# Fitting an antibody Fv to major capsid protein 1

The binder covers a mostly helical surface on major capsid protein 1 of Acidianus filamentous virus 1. Aspartates and glutamates are spread across these helices and the adjoining loops, mixed with lysines, small polar side chains and a few nonpolar ones.

Target sequence: MAKLNRKLRQDSTDRYKTKLYLWRNLGGLIPEDMAISVTESITADWKQYNDMMSKVRNETLDILKTNKVATEDYIGYIAFAEELAHQVWKNKNSSPDPNTANEASKTDLESKYSDVYGLDVTVLDAIYNAVIPIIMGGGS

Starting Fv: VH: QVQLVQSGAEVKKPGASVKVSCKASGYTFTSYQMHWVRQAPGQGLEWMGYIDPKTGKTKYNEKFKGKATMTSDTSASTAYMELSSLRSDDTAVYYCARRTRSRSGLDYWGQGTTVTVSS VL: DIVMTQSPSTLSASVGDRVTITCKASQSVYKNLAWYQQKPGKAPKLLISDASTLQSGVPSRFSGSGSGTEFTLTISSLQPDDFATYFCQQSFGIPPTFGQGTKLEIK

Binder residues are marked VH or VL, and unmarked residues belong to the target. Numbering runs sequentially along each chain. All structures and binding outcomes here are computational estimates, and none has been measured.

In the starting model, VH R99, VH R101 and VH R103 pair with D125, D115 and E103, respectively, while CDR-H1 and CDR-H2 gather around D120. VL covers the neighboring surface, including I63, N67 and N129. Each variant is made from, and compared with, the best design so far, called the template.

## CDR-L1 and the CDR2 loops

Problem 1. What does VL N32T, in CDR-L1, do to the design?

Solution. Predicted affinity is about the same, and the template stays. The asparagine lies against N129 and hydrogen-bonds to it, while threonine keeps the bond without the close packing. A small polar side chain seems to be enough here.

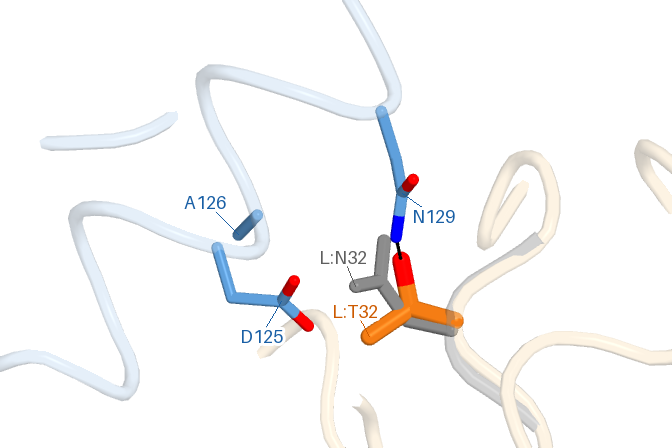
VL N32T beside D125, A126 and N129, with the old side chain in gray, the new one in orange and target residues in blue. Here and below, any dashes link polar atoms that lie close in one sampled model; only those that persist from model to model count as bonds in the text.

Problem 2. How does VH D52N + VL T53R, in CDR-H2 and CDR-L2, fare?

Solution. The calculation favors the pair, which becomes the template. Neither original residue holds a steady contact with the target. VH N52 makes none either, and VL R53 only grazes E103. Elsewhere, VH Q33 gains a hydrogen bond to T122, while the salt bridges from VH K54 to D115 and VL D50 to K106 disappear.

These contacts do not readily explain the gain. Removing a negative charge and adding a positive one may suit the acidic surface, but neither mutation can be credited alone.

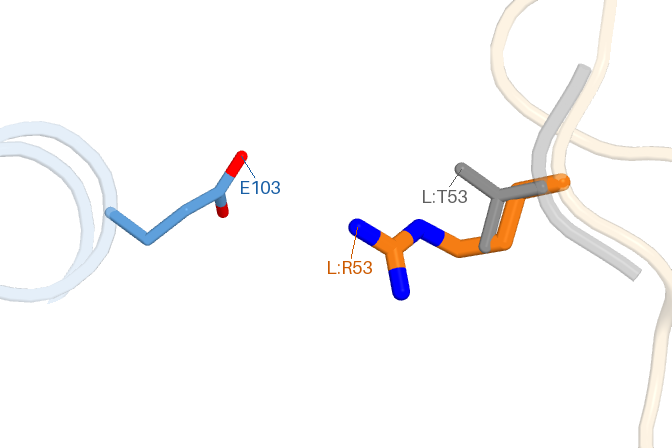
VL T53R and the target's E103.

Problem 3. What follows from VL D50Y in CDR-L2?

Solution. The modelled interface deteriorates sharply, and the mutation is dropped. The aspartate sits near the like-charged D125, so replacing it might seem attractive, yet the tyrosine variant cannot be placed on the target with confidence. The ring may be too bulky, though so uncertain a model cannot establish the cause.

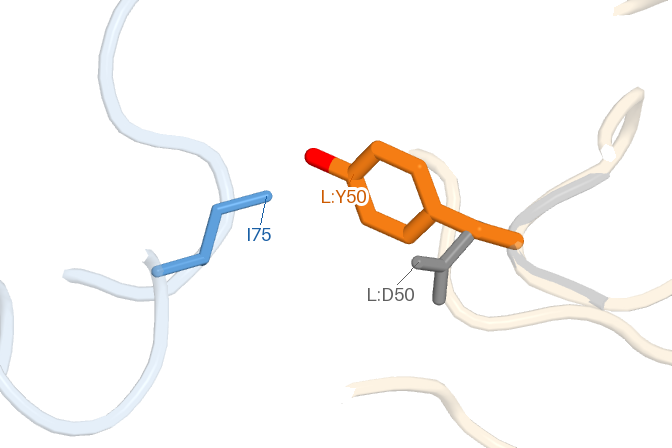
VL D50Y with the target's I75, the old binder overlaid on the new pose.

## Around N67 and N129

Problem 4. VL G93T adds a side chain in CDR-L3. What is the effect?

Solution. Predicted affinity is slightly lower, so glycine stays. Glycine only brushes T66 and N67, whereas threonine rests against T66. However, neighboring VL I94 loses its packing against N67 and K68. The branched side chain may shift the loop enough to outweigh the contacts gained here and elsewhere.

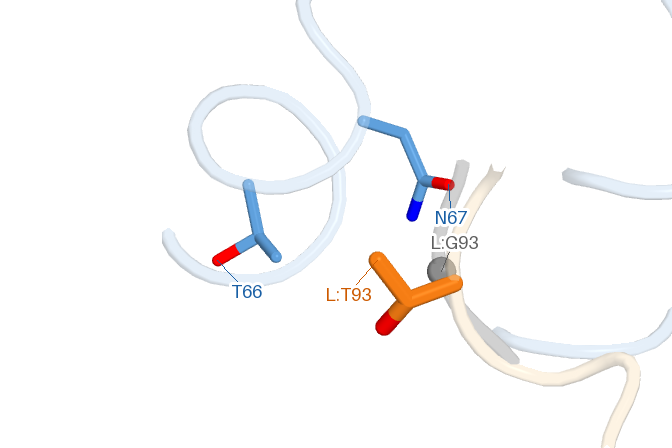
VL G93T beside T66 and N67.

Problem 5. How does the design respond to VL K31N in CDR-L1?

Solution. This mutation is predicted to be harmful and is not kept. Lysine lies against S140 at the target's C-terminus, while asparagine turns to N129, touching it and forming a hydrogen bond. VL Y30 loses its own contact with N129, and VH K59 loses its salt bridge to D120, although VL D50 regains K106. Competition for N129 or the loss of positive charge could account for the result.

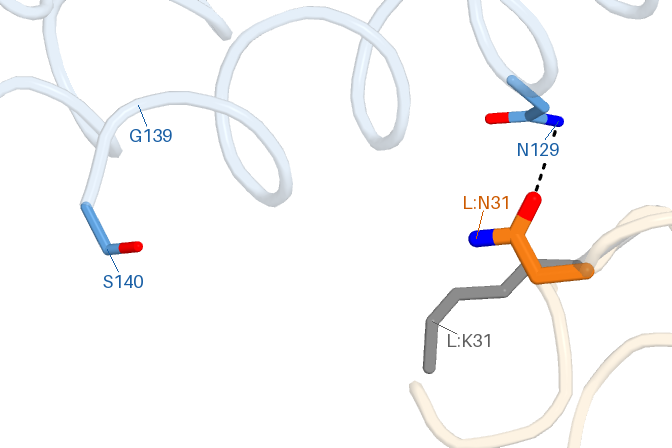
VL K31N with N129, G139 and S140.

Problem 6. What happens with VH S102W + VL N32Y, in CDR-H3 and CDR-L1?

Solution. The pair is strongly disfavored by the calculation, leaving the template as it is. In the template, VH S102 bonds to K106 through its backbone, and VL N32 hydrogen-bonds to D125 and N129. With large rings at both positions, no reliable binding arrangement emerges. Crowding is plausible, but either mutation could be responsible.

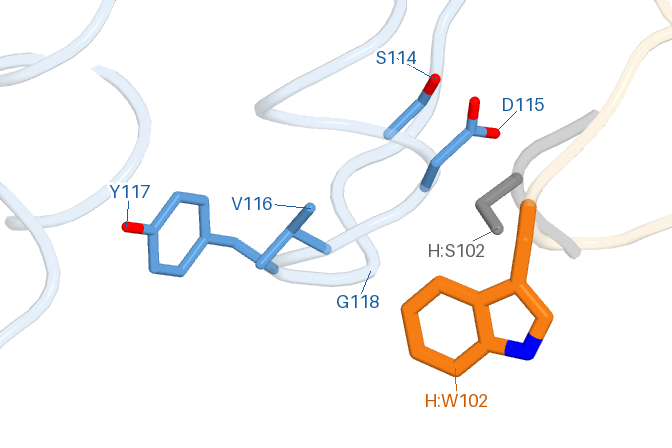
VH S102W with the target stretch from S114 to G118, the old binder overlaid on the new pose.

## Around D120 and T122

Problem 7. What does VH Q33I do in CDR-H1?

Solution. Predicted affinity is far lower, and glutamine is retained. Its amide hydrogen-bonds to D120 and T122 while the side chain leans on V121. Isoleucine's side chain cannot form such bonds, and the variant has no dependable placement on the target. This spot probably needs a polar group.

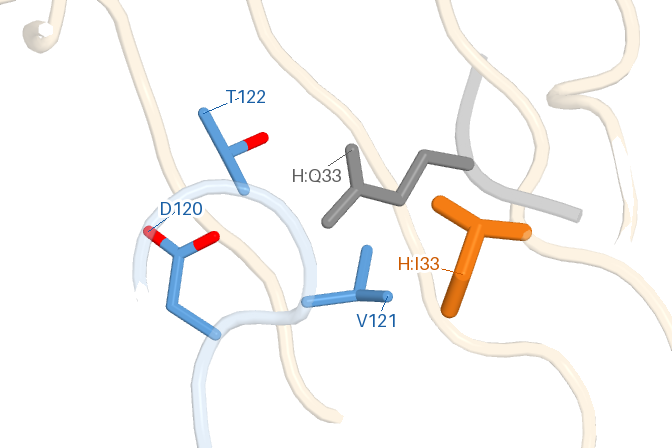
VH Q33I with D120, V121 and T122.

Problem 8. How does VL P96F, in CDR-L3, compare with the template?

Solution. The modelled interface improves, and the mutation is carried forward. Proline has no lasting contact with the target, but phenylalanine reaches T122. VH R99 also settles against T122, and VH E62 gains a salt bridge to K68. The ring probably fills space beside the threonine, whose methyl group suits a nonpolar partner. The gain comes despite lost hydrogen bonds from VH Q33 to T122 and from VL N32 to D125.

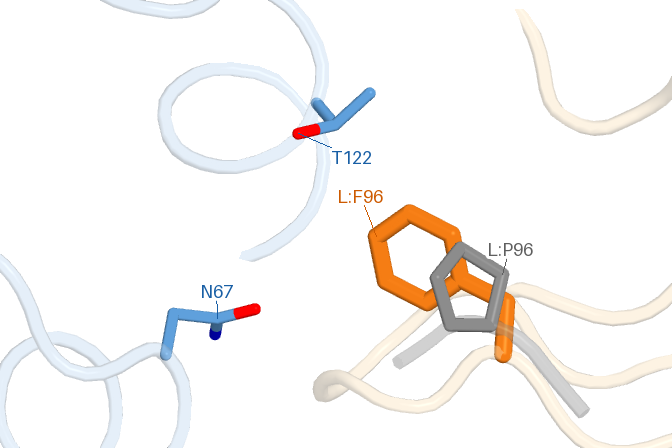
VL P96F beside N67 and T122.

Problem 9. What is the result of VH K59Y in CDR-H2?

Solution. The calculation disfavors it, so lysine remains. In this template, the lysine donates hydrogen bonds to the backbone of N67 and K68. Tyrosine gives these up to lie against D120, and the bridge from VH E62 to K68 also goes. New contacts, including a salt bridge from VH K57 to D73, apparently do not make up for a flexible amine that can reach backbone carbonyls.

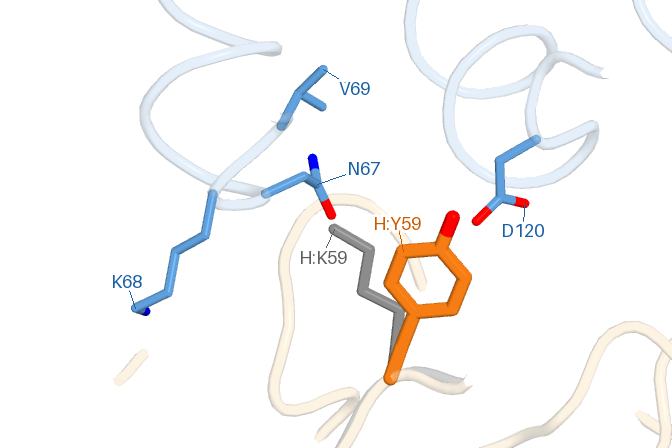
VH K59Y among N67, K68, V69 and D120.

## The helices flanking the D120 loop

Problem 10. Where does VH S102Y + VL N32H, in CDR-H3 and CDR-L1, leave the design?

Solution. The pair is predicted to be very harmful and is set aside. VH Y102 keeps the backbone bond to K106 and spreads over T107, E110 and S111. VL H32 touches and hydrogen-bonds to D125, A126 and N129, where asparagine engages only N129. Meanwhile, VH K59 loses its bond to N67, and VH E62 its bridge to K68.

The contacts alone do not explain so large a fall. One possibility is that added bulk disturbs how the whole Fv sits.

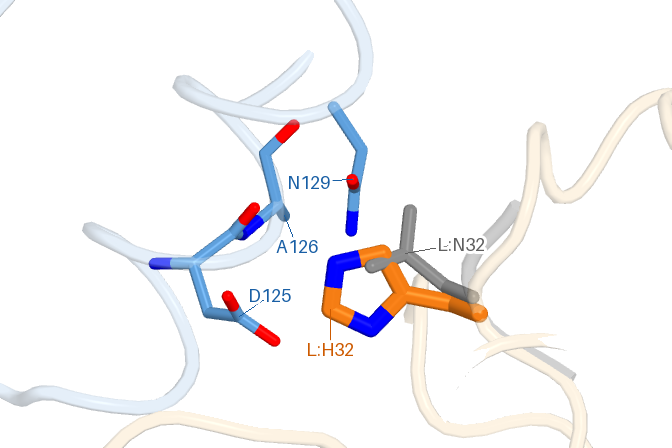
VL N32H beside D125, A126 and N129.

Problem 11. What comes of VH K54R in CDR-H2?

Solution. The swap is predicted to be harmless but no real help, and the template is unchanged. Lysine just reaches D115, whereas arginine lies against it and bonds to the backbone of S114. The salt bridge from VH R103 to E103 is lost, which may cancel the local gain.

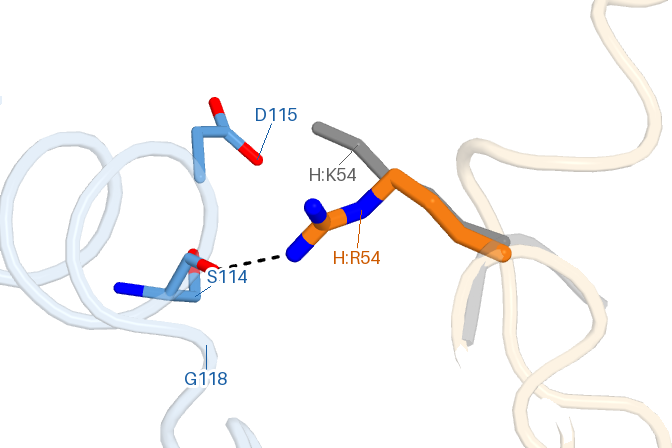
VH K54R near S114, D115 and G118.

Problem 12. How does VH S102F, in CDR-H3, fare?

Solution. Predicted affinity is slightly higher, making this variant the template. Phenylalanine preserves the backbone bond to K106 and adds contact with T107, E110 and S111, with no changes elsewhere. Covering more of the helix probably supplies the small benefit. This also casts suspicion on the VL 32 mutations in Problems 6 and 10, although tryptophan and tyrosine at VH 102 are not tested alone.

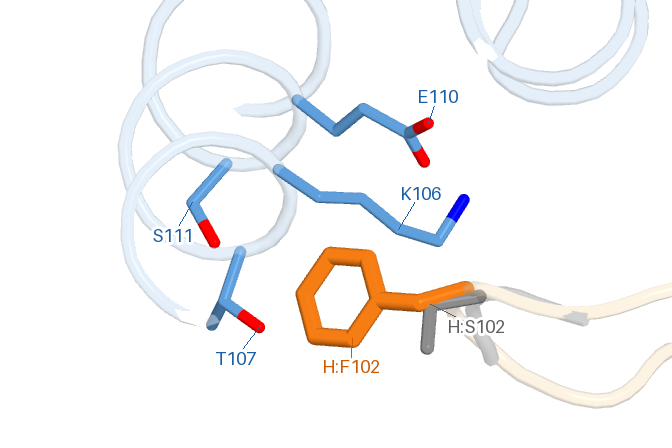
VH S102F with K106, T107, E110 and S111.

## From D120 across to the VL side

Problem 13. What does VH Q33E, in CDR-H1, change?

Solution. The modelled interface is about as good as before, so glutamine stays. Glutamine bonds to D120 and touches V121. Glutamate brings a like charge close to D120, but hydrogen-bonds to the backbone of V121 and T122 and to the T122 side chain. Elsewhere, VH N52 gains a bond to D120, and VH K54 and VH K59 lose theirs to the target backbone. Set beside VH Q33I, this suggests that hydrogen bonding matters more here than charge.

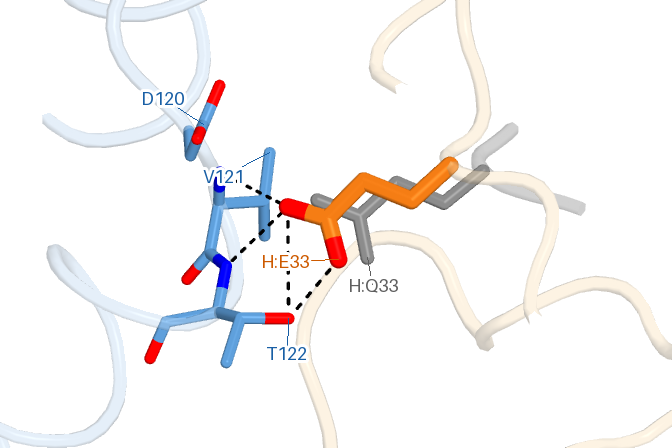
VH Q33E beside D120, V121 and T122.

Problem 14. What is the effect of VL Y30M + VL I94S, in CDR-L1 and CDR-L3?

Solution. The modelled interface deteriorates, and neither mutation is kept. Methionine still covers N129 and A130 but lacks tyrosine's hydrogen bond to E59 and its contact with P133. Serine keeps the backbone bond to N67 and adds one to K68, yet loses isoleucine's packing against both. Each mutation gives up side-chain contact, so either or both may carry the cost.

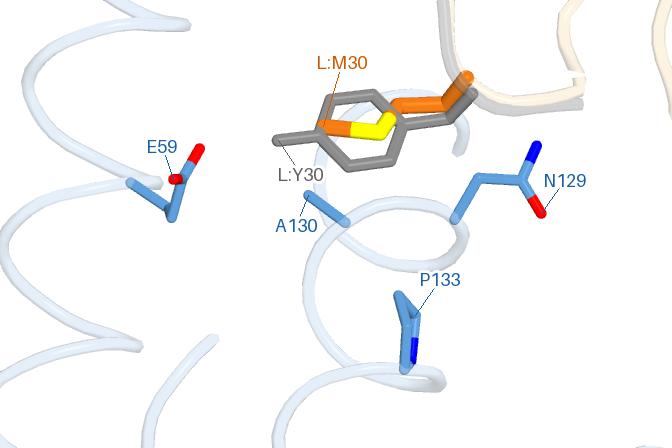
VL Y30M with E59, N129, A130 and P133.

## The whole interface

The best design is the variant from Problem 12, carrying VH D52N + VH S102F + VL T53R + VL P96F. The calculation favors it far above the starting Fv and models its interface with confidence. In this model, VL R53 forms a salt bridge with E103.

Final Fv: VH: QVQLVQSGAEVKKPGASVKVSCKASGYTFTSYQMHWVRQAPGQGLEWMGYINPKTGKTKYNEKFKGKATMTSDTSASTAYMELSSLRSDDTAVYYCARRTRFRSGLDYWGQGTTVTVSS VL: DIVMTQSPSTLSASVGDRVTITCKASQSVYKNLAWYQQKPGKAPKLLISDASRLQSGVPSRFSGSGSGTEFTLTISSLQPDDFATYFCQQSFGIPFTFGQGTKLEIK

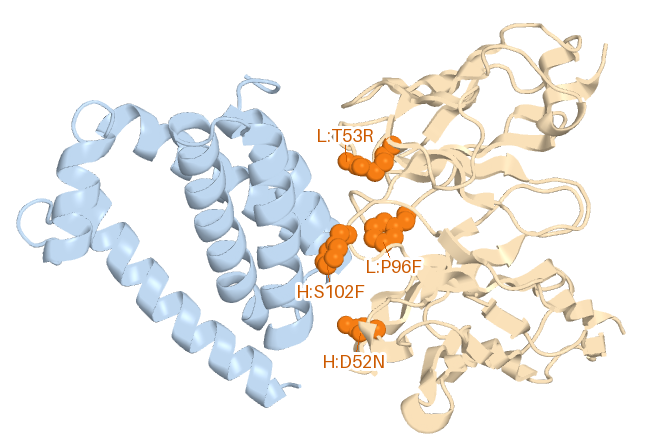
The final complex, with the target in pale blue, the binder in pale orange and the side chains that differ from the start as orange spheres.

The predictions favor a binder that meets this acidic surface with positive charge: arginines at VH 99, VH 101, VH 103 and VL 53 face D125, D115 and E103, and VH K59 reaches the backbone of N67 and K68. The benefit of VL R53 is seen only together with neutral VH N52. Phenylalanine is favored at VL 96 beside T122 and, more modestly, at VH 102 along the helix. VH Y50 covers D120, while VL Y30, VL F92 and VL I94 supply much of the packing on the VL side.

The predictions also favor a hydrogen-bonding side chain at VH 33, a small polar one at VL 32, lysine at VL 31 and, slightly, glycine at VL 93. They argue against isoleucine at VH 33, tyrosine at VL 50 or VH 59, rings at VL 32 and VH 102 together, and trimming VL Y30 and VL I94 together.